# Minibinder design against a nucleotidyltransferase domain-containing protein

The target is a nucleotidyltransferase domain-containing protein from the Terrabacteria group.

Target sequence: MDKRKNKRKIASRETIIRKLKEATASLEKEIKIDKVYLFGSYANGNPRDYSDVDVAVISPDFGKNFINETVFLMEFFHKTGLIVEPHVYTRDEYKEAIEGTFLYDEVIQKGITI

Starting minibinder: MSKWQRIAVRLQELLDEFEPAMIAAFEEFEREEGGEPSPREKYRILREIRDRLVARYPEDRKLLHIIEFHFAKKHIN

Structure prediction before any mutation:
Amino acid sequence: MDKRKNKRKIASRETIIRKLKEATASLEKEIKIDKVYLFGSYANGNPRDYSDVDVAVISPDFGKNFINETVFLMEFFHKTGLIVEPHVYTRDEYKEAIEGTFLYDEVIQKGITI
Amino acid sequence: MSKWQRIAVRLQELLDEFEPAMIAAFEEFEREEGGEPSPREKYRILREIRDRLVARYPEDRKLLHIIEFHFAKKHIN
């Protein structure tokens, strides 16, 4: 494998977390961030080859245009070398999260805070 | 048009196909079952629509999962 083009088939969870922390610090320069979570297969220890990294971003700046906000995050994380599946959440959605919703059960309870 | 502008356009196109299918499926459920689908039934319906569209547009699996999630949080609380 070309060492300049690909690092490995499945990045370790620890590597993903480190990259997300670095990317989040940069992202905080562009938008207000309340929370960032890694969730899904990388958080639960069952990633597959070419699995996307599931990332939830909670921001009071979100809520105006789902498509633009999603693409903004995709572009931002792509610049850091991460292929992510971003999930945008507003501050209100985070505050209102309760047991039985995806945000509470899969992101807050099972995810890893970045 | 940049890569990211093309992704935004594609997201809009897929959303425009997903949403009417979702509305029709919820209405069909109400006609057949006599009431609004439960949260679990809404998740099943959204997943079935996502899977059907992924079968038609396999290259858009990621975008379709994002759209499914958007509608789940919009319609299931």

All structures and binding outcomes here are computed predictions, not measurements.

1. With Leu11 swapped to His in the binder's first helix, predicted affinity falls sharply. His still touches target Ile67, but the binder settles differently, and its Trp4 leaves target Met74, Glu75 and His78. New contacts form from binder Tyr43 to target His87 and Phe102, and from binder Arg47 to target Asp54. A polar ring probably suits this hydrophobic spot poorly, and Leu11 stays.

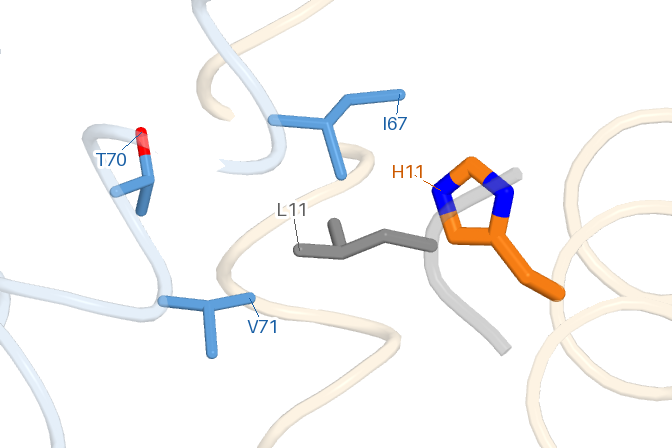
Leu11 to His near target Ile67, Thr70 and Val71, with the old side chain in gray, the new one in orange and target residues in blue. Only one of the repeated predictions is pictured each time, with dashes for its possible hydrogen bonds; the text goes by what most predictions agree on, which may be fewer bonds.

2. The Lys73 to Trp variant, in the binder's third helix, brings no predicted gain or loss. Lys lies against target Tyr89, forms a salt bridge with Glu93 and hydrogen-bonds to the Val88 backbone. Trp keeps Tyr89, hydrogen-bonds to Glu93 and reaches target Leu103, while binder Phe69 loses Tyr89. The larger surface may only offset what is given up, and the swap is not kept.

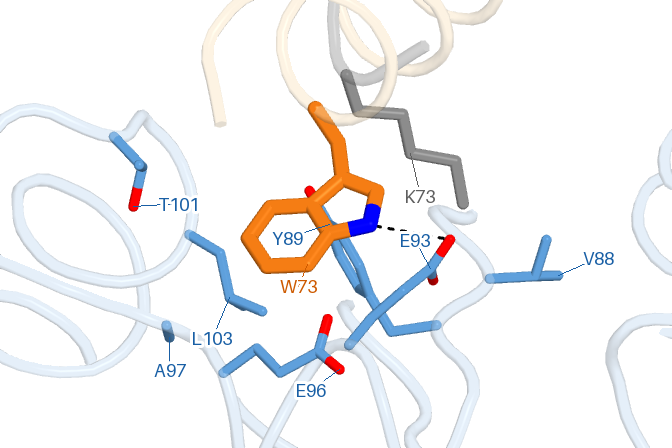
Lys73 to Trp, with target Val88, Tyr89, Glu93 and Leu103.

3. Swapping Tyr43 to Leu in the binder's second helix leaves modelled binding comparable to the starting design, still the best so far. Tyr only grazes target Phe102, and Leu makes no lasting contact. The ring seems to contribute little in this design, and the swap is set aside.

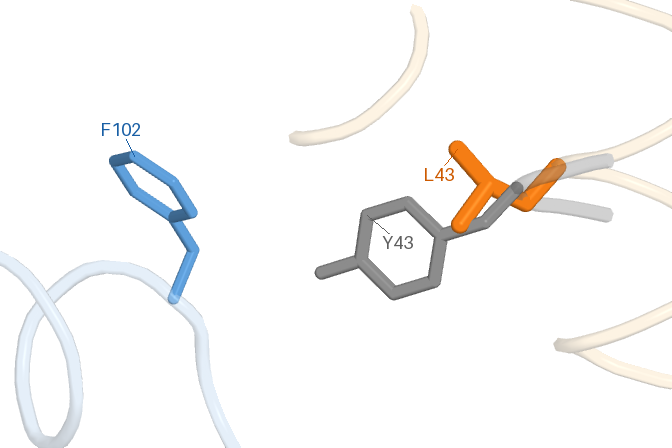
Tyr43 to Leu, with target Phe102.

4. Once Lys73 is swapped to Arg, the binder is predicted to bind as before. Arg keeps the contact with target Tyr89 and the salt bridge to Glu93, but not the hydrogen bond to the Val88 backbone. One long, positive side chain apparently serves about as well as the other, so Lys remains.

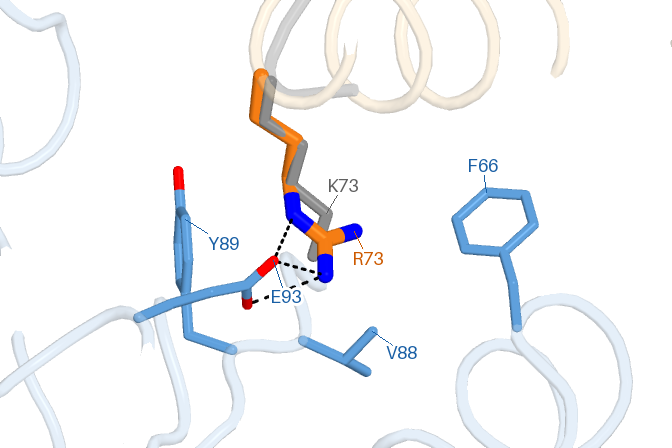
Lys73 to Arg, with target Val88, Tyr89 and Glu93.

5. The Lys3 to Asp variant keeps the computed binding strength of the best design so far. Near the start of the binder's first helix, Lys just brushes target His78, and Asp has no consistent partner. The position is probably too peripheral for a charge reversal to matter, and the swap is not carried forward.

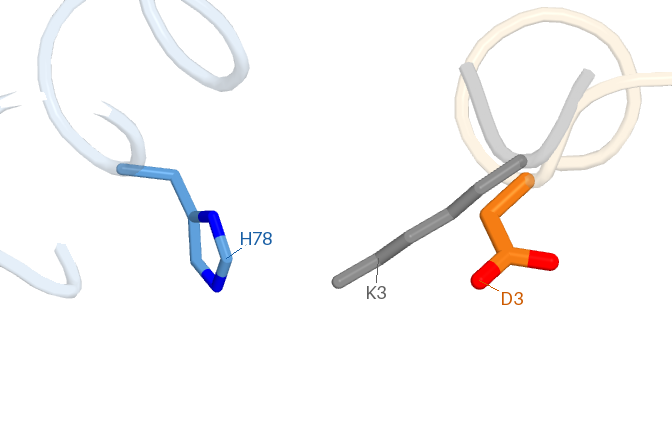
Lys3 to Asp, with target His78.

6. With His65 swapped to Asn in the binder's third helix, expected affinity matches the best design so far. His only skims Glu85 on a target strand, whereas Asn rests against it and forms a hydrogen bond. Meanwhile binder Lys62 loses target Asp52 and the Val84 backbone. These changes may cancel, and His stays.

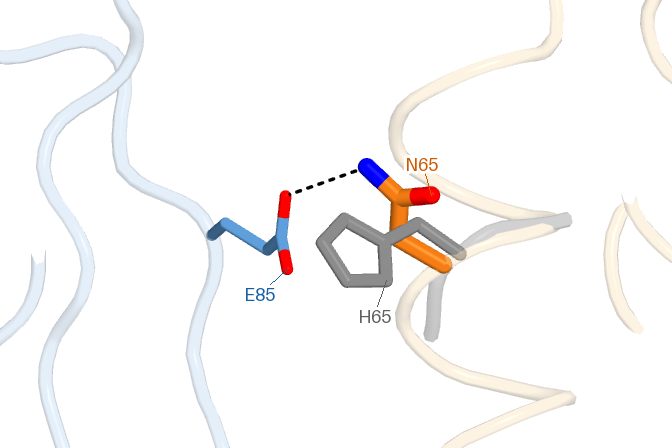
His65 to Asn, with target Glu85.

7. With Leu11 swapped to Glu, predicted affinity drops steeply. As with His, the contact with target Ile67 survives, but the binder moves and its Trp4 comes away from target Met74, Glu75 and His78. Binder Lys3 gains a salt bridge to target Glu75, while binder Arg40 comes close to the like-charged target Lys110. Both results suggest that position 11 needs a nonpolar side chain to seat the first helix, and Leu is retained.

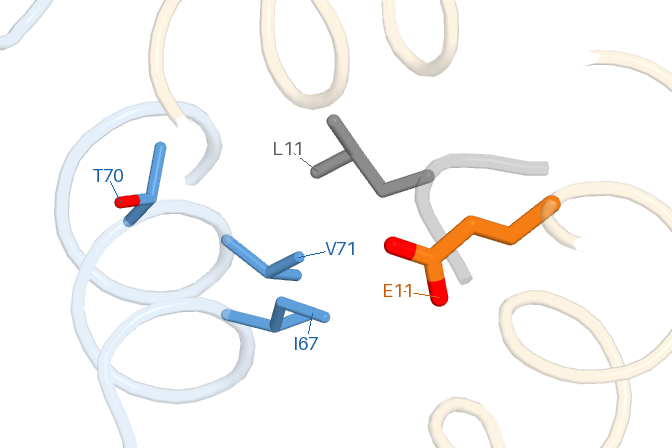
Leu11 to Glu, with target Ile67, Thr70 and Val71.

8. The Lys62 to Ala variant, in the binder's third helix, is predicted to bind neither better nor worse. Lys touches target Asp52 and Met74 and hydrogen-bonds to the Val84 backbone, while Ala makes only glancing contact with Asp52 and Glu85. Binder Ile7 and Leu63 now meet Met74, which may make up for the missing side chain. The swap is not adopted.

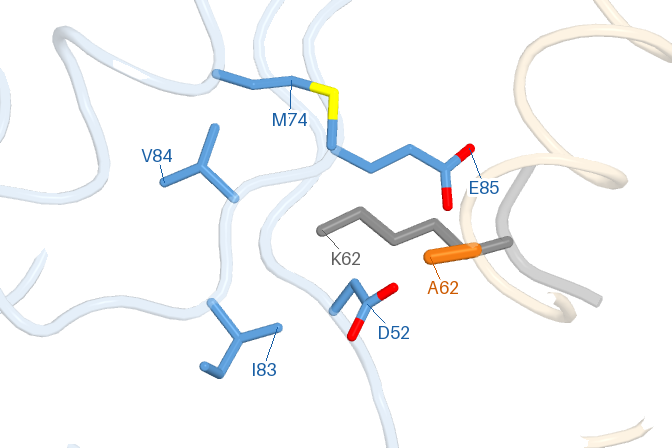
Lys62 to Ala, with target Asp52, Met74, Val84 and Glu85.

9. Swapping His65 to Arg improves modelled binding over the best design so far. Where His hardly reaches target Glu85, Arg lies along it and forms salt bridges with both Glu85 and Asp54. Binder Tyr43 also settles against target Phe102 and hydrogen-bonds to its backbone, although binder Lys73 loses its bond to the target's Val88 backbone. A long, positive side chain plausibly suits this acidic patch, but the rearrangement around it may share the credit. Arg65 is carried forward.

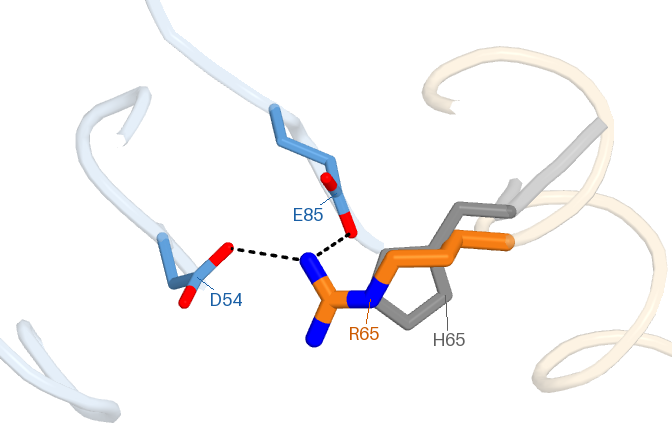
His65 to Arg, with target Asp54 and Glu85.

10. Once Lys73 is swapped to Ala, the binder is predicted to hold the target more tightly. Ala still touches target Tyr89 and Glu93, the salt bridge to Glu93 is gone, and nothing new forms, so the contacts do not explain the gain. Since Trp and Arg brought no benefit earlier, one possibility is that a less bulky, uncharged residue fits more easily here. The best design so far now carries Arg65 and Ala73.

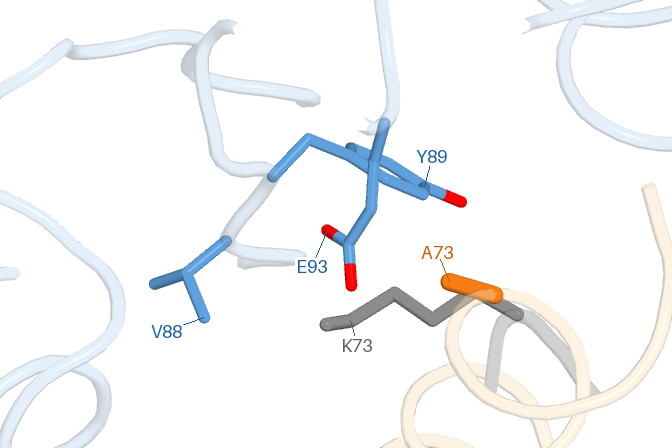
Lys73 to Ala, with target Val88, Tyr89 and Glu93.

11. The Arg65 to Thr variant retains the computed binding strength of the best design so far. Thr gives up the salt bridges to target Asp54 and Glu85 and only lightly touches Glu85 and His87. Those bridges therefore appear dispensable, at least with Ala73 present, which cautions against attributing the earlier gain to charge pairing alone. Arg65 stays.

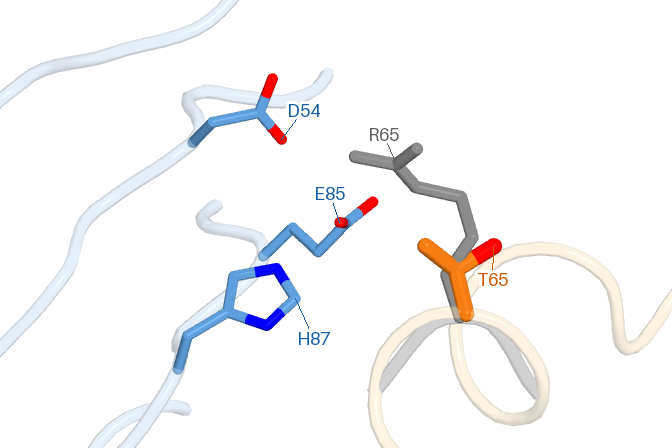
Arg65 to Thr, with target Asp54, Glu85 and His87.

12. With Lys62 swapped to Arg, expected affinity is level with the best design so far. In this design Lys forms a salt bridge with target Asp52 and touches Glu85. Arg does the same but loses the hydrogen bond to the Val84 backbone, while binder Ile7 and Leu63 pick up target Met74. Taken with the Ala result, this suggests a tolerant position, and Lys is kept.

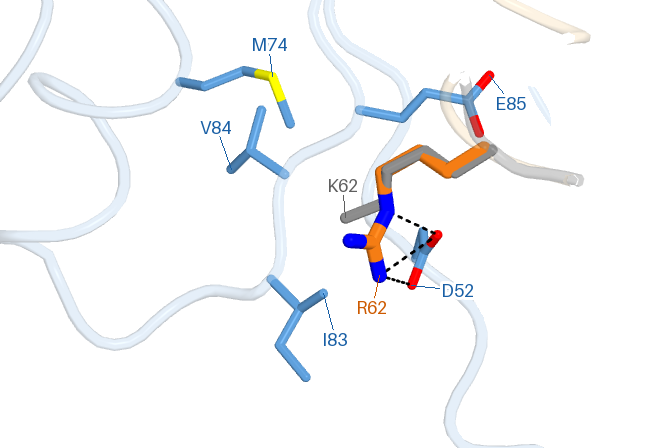
Lys62 to Arg, with target Asp52, Met74, Val84 and Glu85.

13. With Gln12 swapped to Leu in the binder's first helix, predicted affinity holds steady. Both side chains rest against target Ile67, and Leu finds no further partner. Unlike its neighbor at position 11, this site seems to accept polar and nonpolar residues alike. Gln12 remains.

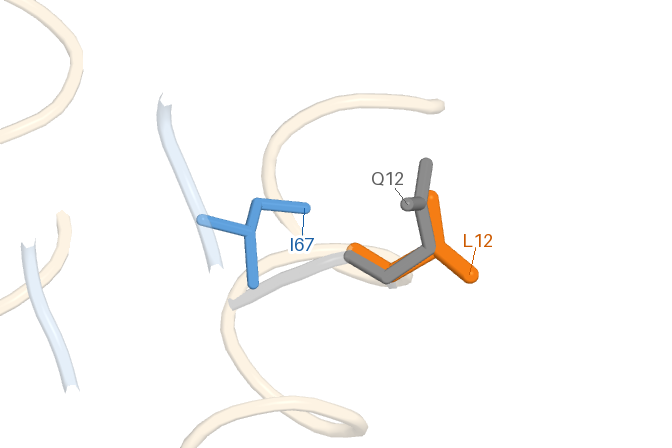
Gln12 to Leu, with target Ile67.

14. The Lys3 to Gln variant shows no predicted gain or loss. Gln, like Lys, sits at the very edge of target His78, and binder Ile7 gains a contact with target Met74. Positive, negative and neutral residues have now fared alike here, as fits a position on the rim of the interface. The swap is left out.

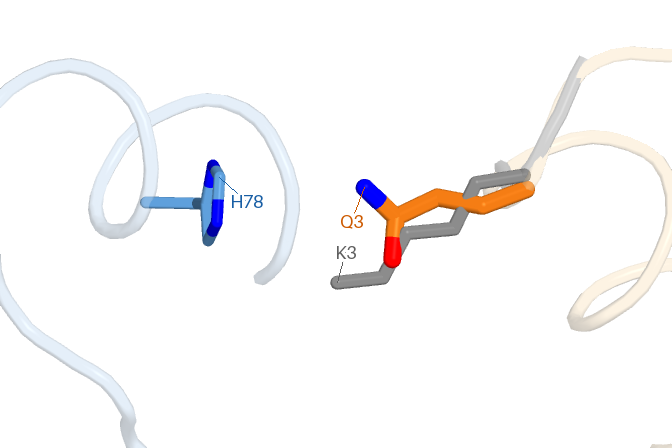
Lys3 to Gln, with target His78.

15. Swapping Leu11 to Ile gives modelled binding comparable to the best design so far. Leu touches target Ile67 and Thr70, and Ile keeps only Ile67. Binder Leu15 also reaches that residue, and binder Trp4 keeps the contacts it lost with His or Glu here. Hydrophobic character thus seems to matter more than exact shape. Leu11 stays.

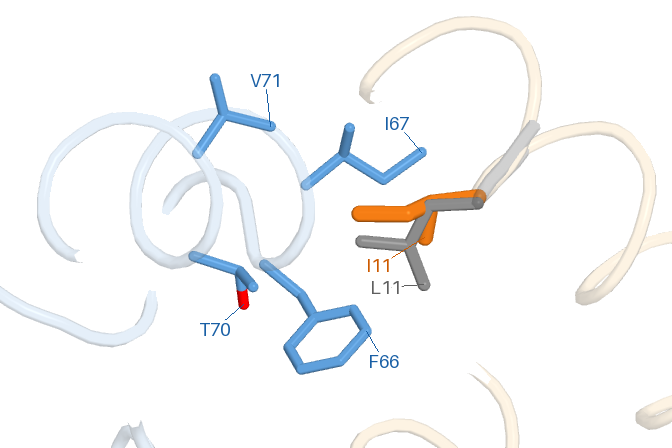
Leu11 to Ile, with target Phe66, Ile67, Thr70 and Val71.

16. Once Asn77 is swapped to Thr at the binder's C-terminus, predicted binding is much as before. Asn makes faint contact with target Glu96, Ile98 and Thr101, and Thr with just Ile98 and Thr101. This end probably bears little of the interaction, and the swap is not taken up.

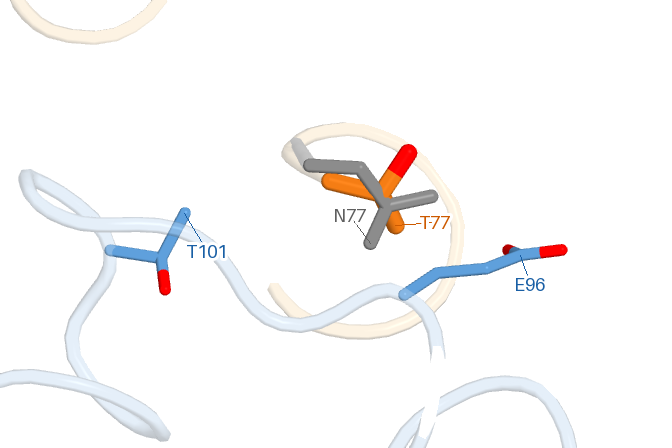
Asn77 to Thr, with target Glu96 and Thr101.

17. The Ala73 to Gln variant keeps the computed binding strength of the best design so far. Gln touches the same target residues, Tyr89 and Glu93, without adding a hydrogen bond. The site evidently need not be as small as Ala, and a mid-sized neutral residue appears to do as well. Ala73 is retained.

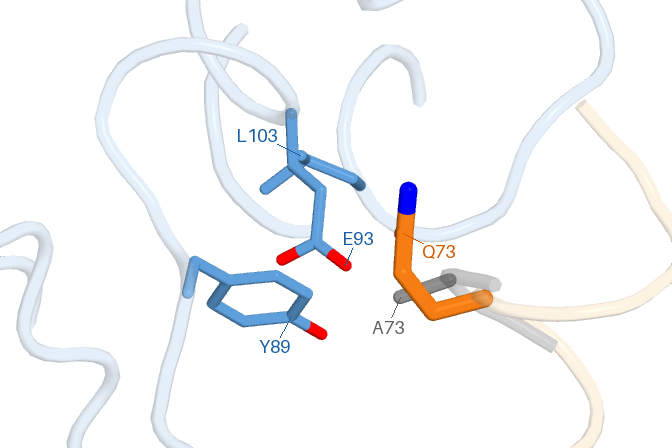
Ala73 to Gln, with target Tyr89, Glu93 and Leu103.

The best design overall carries His65 to Arg and Lys73 to Ala. It is predicted to bind far better than the starting design, and its interface is modelled with confidence.

Final sequence: MSKWQRIAVRLQELLDEFEPAMIAAFEEFEREEGGEPSPREKYRILREIRDRLVARYPEDRKLLRIIEFHFAAKHIN

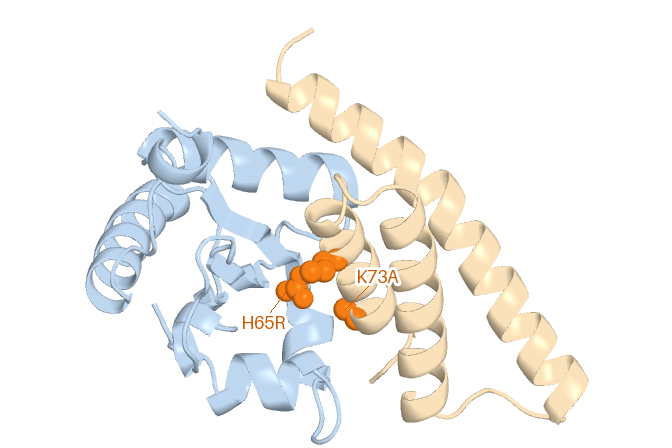
The final complex, with the target in pale blue, the binder in pale orange and the changed side chains, Arg65 and Ala73, as orange spheres.

For this target, the predictions favor a hydrophobic surface against the helix running from Phe66 to His78. Binder position 11 wants Leu or Ile beside target Ile67, and His and Glu are the swaps to avoid there. Binder Trp4 covers target Met74, Glu75 and His78. From the third helix, binder Ile66, Ile67 and His70 gather around target Phe66, and binder Phe69 meets target Phe39, His87 and Phe102. These residues and Trp4 were never swapped, so their importance is inferred from contacts alone. Binder Tyr43 also lies against target Thr101 and Phe102 in the final design, but was tested only before that contact developed.

Facing the target's acidic Asp54 and Glu85, the predictions favor Arg at binder position 65, although Thr does as well once Ala73 is present. Beside target Tyr89 and Glu93, they favor a small or mid-sized neutral residue at position 73, Ala or Gln, over Lys and its salt bridge. Binder positions 3, 12, 62 and 77 tolerate the swaps tried, with no predicted benefit from any of them.